# Reshaping a nanobody against an Anaerococcus protein

The target was a large polyvalent protein associated domain-containing protein from Anaerococcus, possibly a single domain of it: MTTLTTNYPYNNIVGKNYDKNLTTKEISKEVKKQAKKLYPEIKISARSEYNAIWINIKVKEENEETKEIRNNIQKLLNSYNYDKGDAMTDYFDSNFYGFVKLELI

The starting nanobody was: QVQLQESGGGLVQAGGSLRLSCAASGRIFRILLMGWYRQAPGKERELVATIIINGYMEYADSVRGRFTIARDNAKNTVYLQMNSLNPEDTAVYYCNAYAKTSGGLFPDDYWGQGTQVTVSS

The site spanned several strands and a helical stretch. The target's strands offered the aromatic residues W54, Y97 and F99, covered by the nanobody's L33, I52 and Y98. Around them, target R47, R70, D83 and K101 formed salt bridges with the binding loops, CDR1 to CDR3.

All structures and binding effects here were predicted by computation, not measured. Residues are numbered sequentially along each chain, without an antibody scheme. Each design was built on, and compared with, the best so far: the incumbent.

## D109Y

The CDR3 substitution D109Y was predicted to weaken binding. Aspartate had formed a salt bridge with target K101. Tyrosine rested against target V100 and K101 without pairing the charge, and binder N96 lost its hydrogen bond to the same lysine. New packing elsewhere apparently did not compensate.

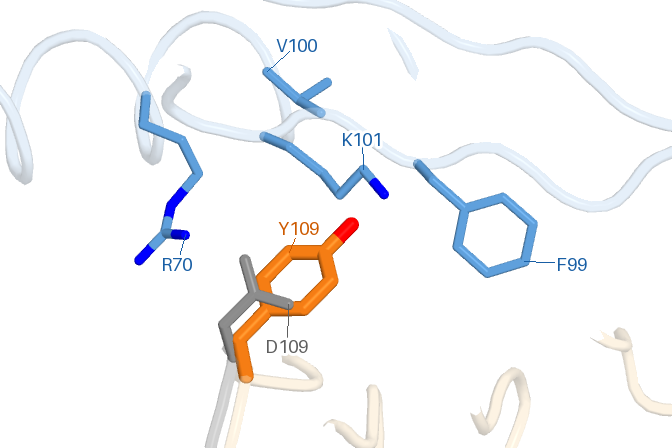
D109Y, with the old side chain in gray, the new one in orange, and target R70, F99, V100 and K101 in blue. Only one of the repeated predictions is pictured each time, with dashes for its possible hydrogen bonds; a bond that most other predictions lack is treated as absent in the text.

## L33K

With L33K in CDR1, predicted binding was far weaker. Leucine had nestled against target W54 and F99, whereas the lysine variant could not be placed reliably. Burying a charge beside those rings was probably costly.

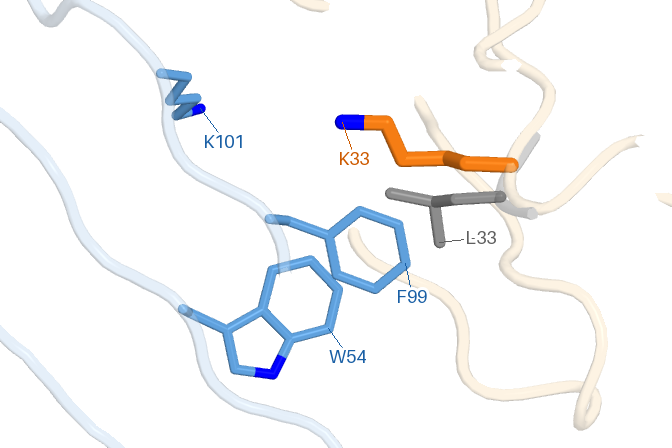
L33K beside target W54, F99 and K101.

## I52L

I52L, in CDR2, scored below the incumbent. Isoleucine had touched target Y97 and F99, and the variant had no dependable binding geometry to inspect. Leucine is equally large and also hydrophobic, so the position of the branch may have mattered.

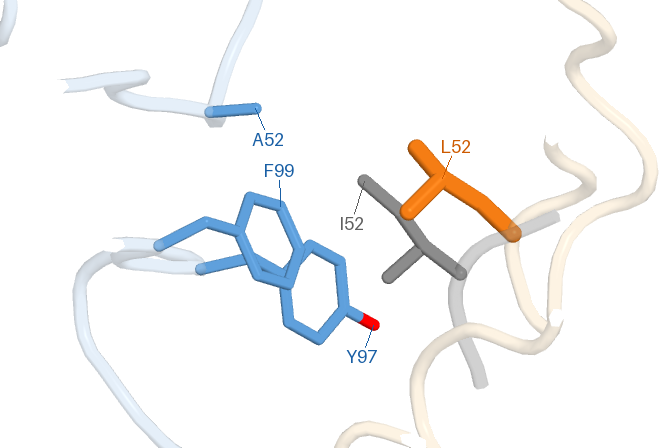
I52L with target A52, Y97 and F99.

## E58P

The CDR2 substitution E58P reduced predicted binding. Glutamate had paired with target R47 while lying near the like charge of target E49. Proline only grazed target W54. Losing the salt bridge, perhaps with added backbone strain, seemed to outweigh any relief from repulsion.

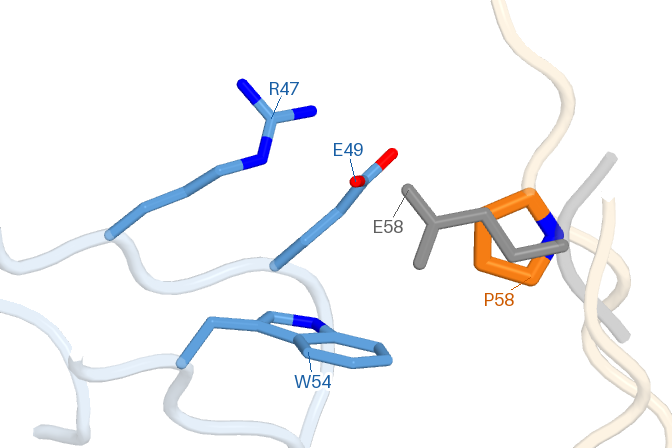
E58P near target R47, E49 and W54.

## F106M

F106M in CDR3 made a better predicted binder and became the incumbent. Methionine lay against the same helical target residues as phenylalanine: N71, Q74 and K75. Binder Y98 and the backbone of P107 gained hydrogen bonds to target R70, while binder R30 lost its salt bridge to target D83. The flexible side chain may have let the loop settle differently.

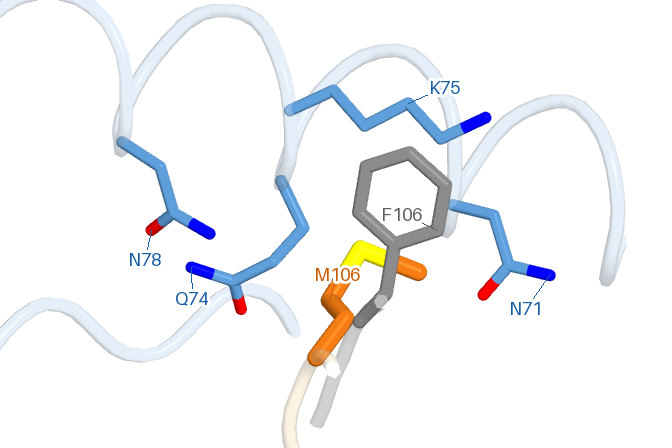
F106M alongside target N71, Q74, K75 and N78.

## L33Y, Y98L and D109K

Together, L33Y, Y98L and D109K scored far below the incumbent, and no reliable complex emerged. Leucine could not reproduce Y98's hydrogen bonds to target R70, Q74 and the V100 backbone. Lysine reversed the charge facing target K101, and tyrosine added bulk near target W54 and F99. Any of these could have contributed.

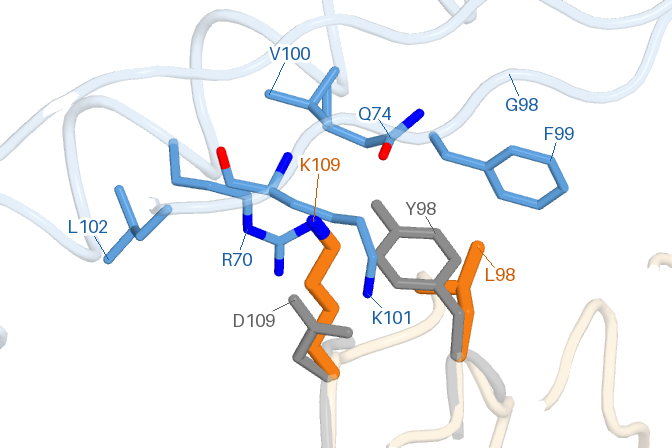
Y98L and D109K laid onto the earlier design's pose, near target R70, Q74, F99 and K101.

## L33F, Y56I and Y98R

Combining L33F, Y56I and Y98R greatly reduced predicted binding and left the nanobody's placement uncertain. Binder L33 had contacted target W54 and F99, and Y56 had leaned on target Y50. Arginine at 98 would bring a positive charge near target R70 and K101, a plausible penalty that this design did not isolate.

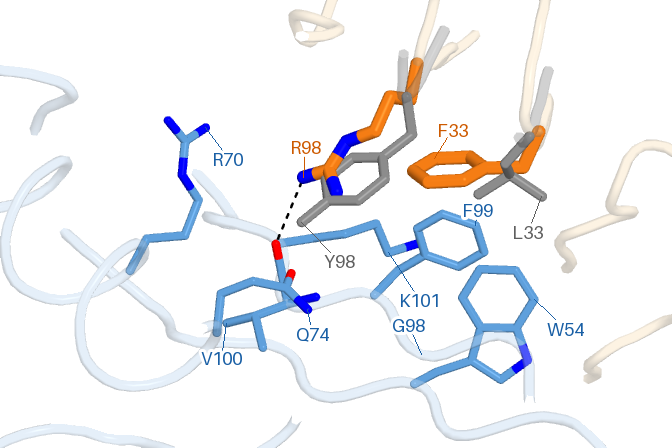
Y98R and L33F with target W54, R70, F99 and K101.

## D109Y on the F106M background

Added to the F106M incumbent, D109Y made predicted binding much weaker. Tyrosine contacted target R70 and K101 and hydrogen-bonded to the V100 backbone. However, the K101 salt bridge disappeared, as did the hydrogen bonds from binder N96 to target K101 and binder Y98 to target R70. Taking partners from these basic residues probably cost more than tyrosine returned.

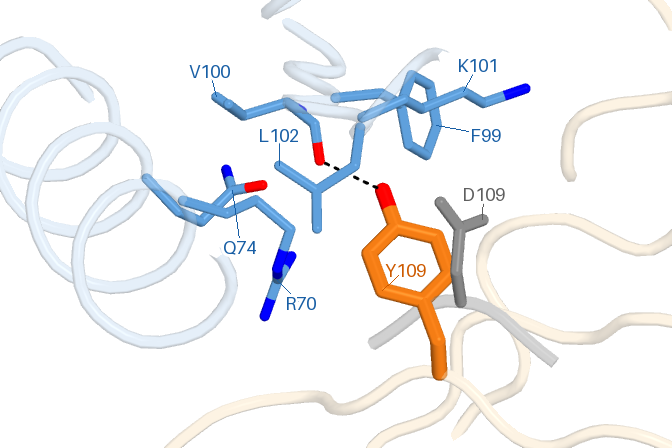
D109Y among target R70, V100, K101 and L102.

## T50Y

The nanobody with T50Y in CDR2 was a poorer predicted binder. Tyrosine kept threonine's contact with target W54 and added a hydrogen bond to it. Binder R30 regained its salt bridge to target D83, but binder E58 lost its own to target R47. The larger ring may have disrupted that neighboring pair.

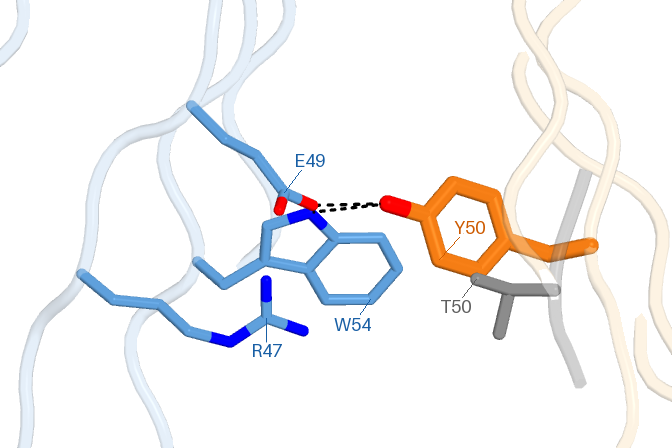
T50Y next to target R47, E49 and W54.

## Y98L

On its own, Y98L in CDR3 was predicted to weaken binding sharply. Tyrosine had fitted against target Q74, F99 and K101 and hydrogen-bonded to R70, Q74 and the V100 backbone. Leucine, lacking both a flat ring and a polar group, yielded no trustworthy arrangement. This substitution alone could therefore have accounted for the drop with L33Y and D109K, although those two were not thereby cleared.

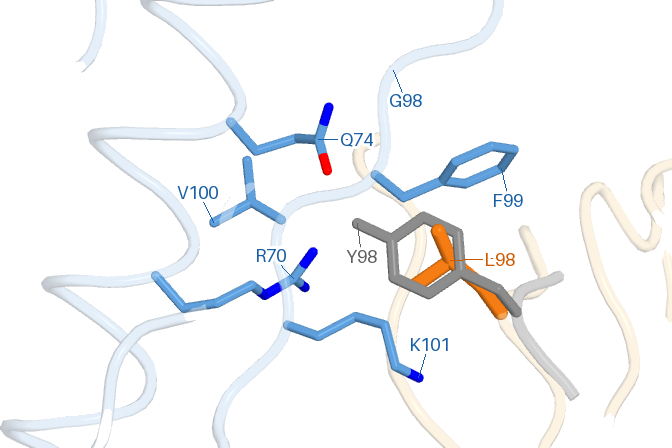
Y98L with target R70, Q74, F99, V100 and K101.

## Y98H, M106F and P107N

The CDR3 substitutions Y98H, M106F and P107N improved predicted binding and were carried forward, undoing the earlier methionine. Histidine stayed against target F99 and K101, exchanging tyrosine's hydrogen bonds for one to K101. The restored phenylalanine covered target N71, Q74 and K75, as methionine had.

Where proline's backbone had bonded to target R70, asparagine touched target Q74 and hydrogen-bonded to the G98 backbone. Binder L32 also gained contact with target Y97 and F99, and binder R30 paired with target D83 again. The gain could not be assigned to any one substitution.

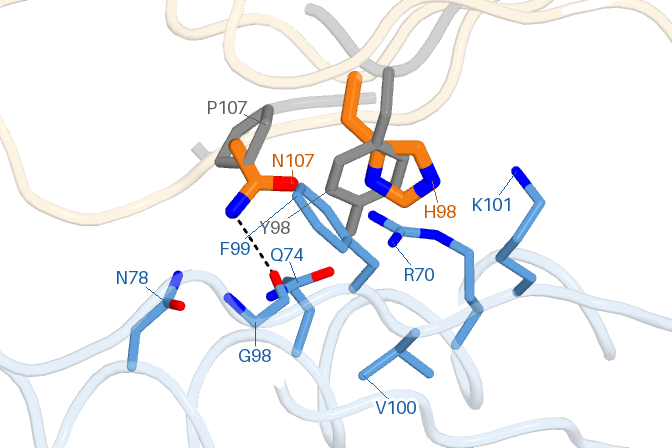
Y98H and P107N beside target R70, Q74, G98, F99 and K101.

## N107K

N107K scored far below the new incumbent. Lysine made a backbone hydrogen bond to target R70 but gave up asparagine's contacts with target Q74 and the G98 backbone. Binder L32, Y37 and F106 also lost some packing. A long, positive side chain seemed poorly suited to a spot where a short amide had fitted beside the basic helix.

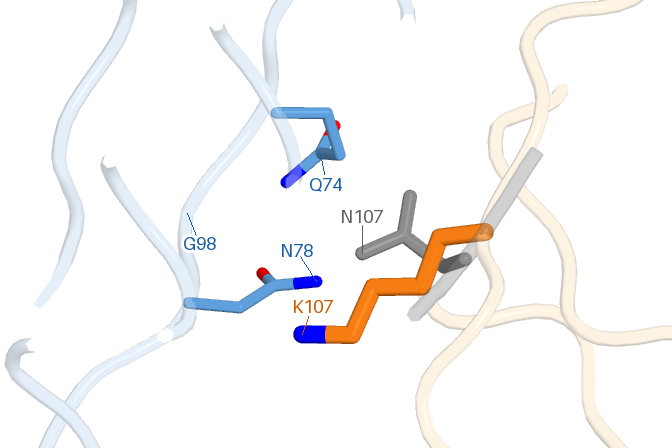
N107K near target Q74, N78 and G98.

## Y56F, L105I and F106W

Predicted binding was weaker with Y56F, L105I and F106W. Phenylalanine touched target E49 but lacked the hydroxyl that had bonded to it. Isoleucine retained leucine's contacts with target I13 and N78 while losing Y82 and D83. Tryptophan kept target K75 but lost N71 and Q74. Each conservative swap gave something up, so the cause may have been shared.

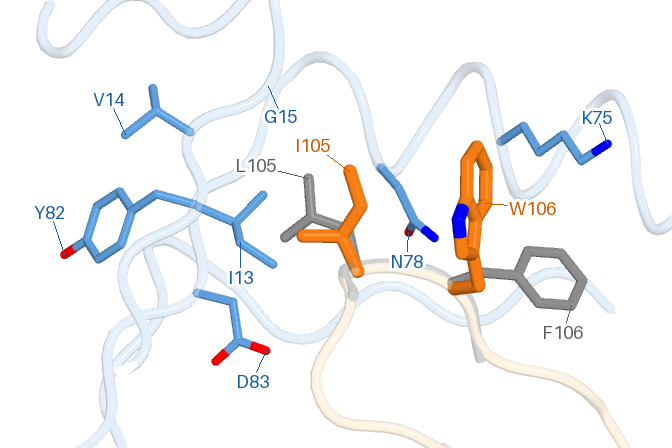
L105I and F106W with target I13, K75, N78, Y82 and D83.

## D109Y alongside H98 and N107

In the loop carrying H98 and N107, D109Y was predicted to strengthen binding, and this design became the incumbent. Aspartate had touched target R70 and formed a salt bridge with K101. Tyrosine lay against both and hydrogen-bonded to the target's L102 backbone. Binder N107 gained a backbone bond to target R70, although binder N96 and H98 lost their bonds to target K101.

The same substitution had twice scored below its incumbent, and neither time had it bonded to L102. The changes at binder 98 and 107 may have let tyrosine sit well enough to repay the lost salt bridge.

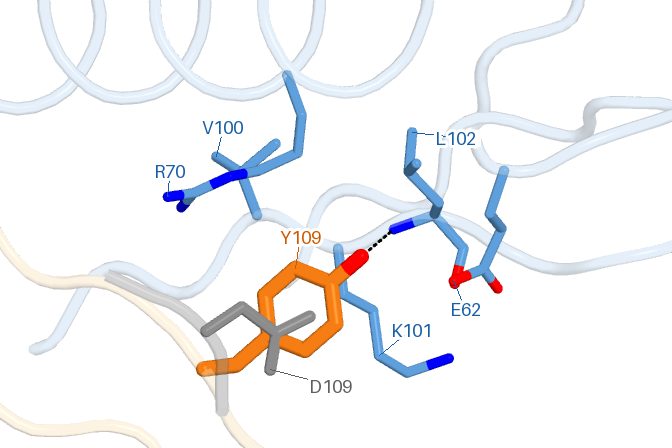
D109Y with target E62, R70, V100, K101 and L102.

## L32K, E58I and H98V

L32K, E58I and H98V together produced a far poorer predicted binder, with no convincing placement. Lysine put a charge where leucine had met target Y97 and F99, isoleucine could not pair with target R47, and valine removed the ring facing target F99. Their separate effects remained unknown.

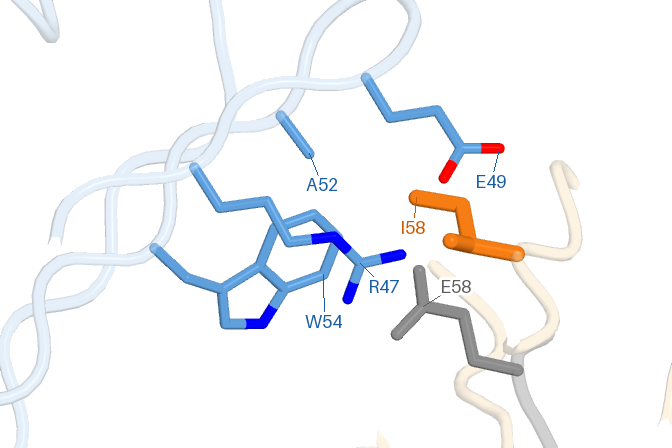
E58I beside target R47, E49, A52 and W54.

## G103A

G103A in CDR3 left predicted binding essentially unchanged, and the incumbent stayed. Glycine's backbone had hydrogen-bonded to target N11, which alanine only brushed. That bond apparently contributed little.

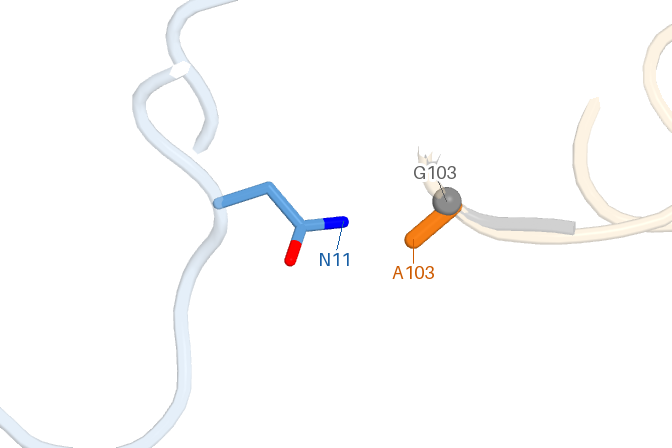
G103A next to target N11.

## G103N

G103N scored about level with the incumbent and was not kept. Asparagine hydrogen-bonded to target N11 in place of glycine's backbone, and binder Y109 picked up contact with target V100. The position seemed to tolerate modest side chains without rewarding them.

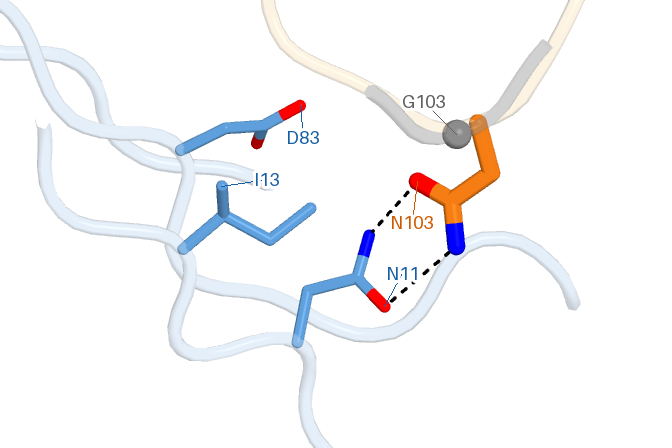
G103N near target N11, I13 and D83.

## L32V, I52H and Y56D

With L32V, I52H and Y56D, predicted binding was greatly reduced, and the complex could not be modelled reliably. Binder L32 and I52 had covered target Y97 and F99, with I52 also reaching W54, while binder Y56 had touched target Y50. Smaller or more polar replacements probably eroded this hydrophobic cover, though none was tested alone.

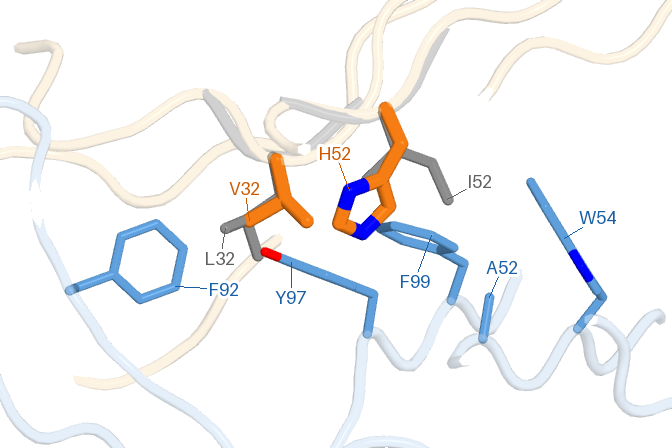
I52H and L32V laid onto the earlier design's pose, with target W54, F92, Y97 and F99.

## The final design: Y98H, P107N and D109Y

The best design overall carried Y98H, P107N and D109Y. It scored far above the starting nanobody, and its interface was predicted with confidence.

Its sequence was: QVQLQESGGGLVQAGGSLRLSCAASGRIFRILLMGWYRQAPGKERELVATIIINGYMEYADSVRGRFTIARDNAKNTVYLQMNSLNPEDTAVYYCNAHAKTSGGLFNDYYWGQGTQVTVSS

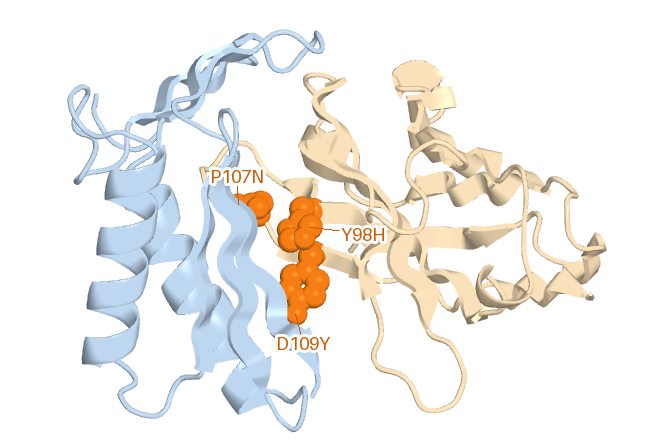
The final complex, with the target in pale blue, the binder in pale orange, and the side chains from Y98H, P107N and D109Y as orange spheres.

## What this target wants from a binder

The predictions favored hydrophobic cover over the target's W54, Y97 and F99, supplied by binder L32, L33 and I52. Position 98 appeared to need a flat ring against target F99: tyrosine or histidine appeared in every incumbent. Around this core, the final design matched charges, pairing binder E58 with target R47, binder D108 with target K67 and R70, and binder R30 and K100 with target D83.

Along the helix, the favored designs had leucine at binder 105 and phenylalanine or methionine at 106. The best also reached the target's backbone through a short amide at 107 and a tyrosine at 109. That tyrosine was favored only alongside H98 and N107; in the other loops tested, aspartate scored higher. Position 103 accepted glycine, alanine or asparagine about equally.

The predictions argued against lysine at binder 33 or 107, leucine at 52 or 98, and substitutions that broke the salt bridge to target R47. They also suggested that a rejected substitution can deserve another try once its neighbors have changed.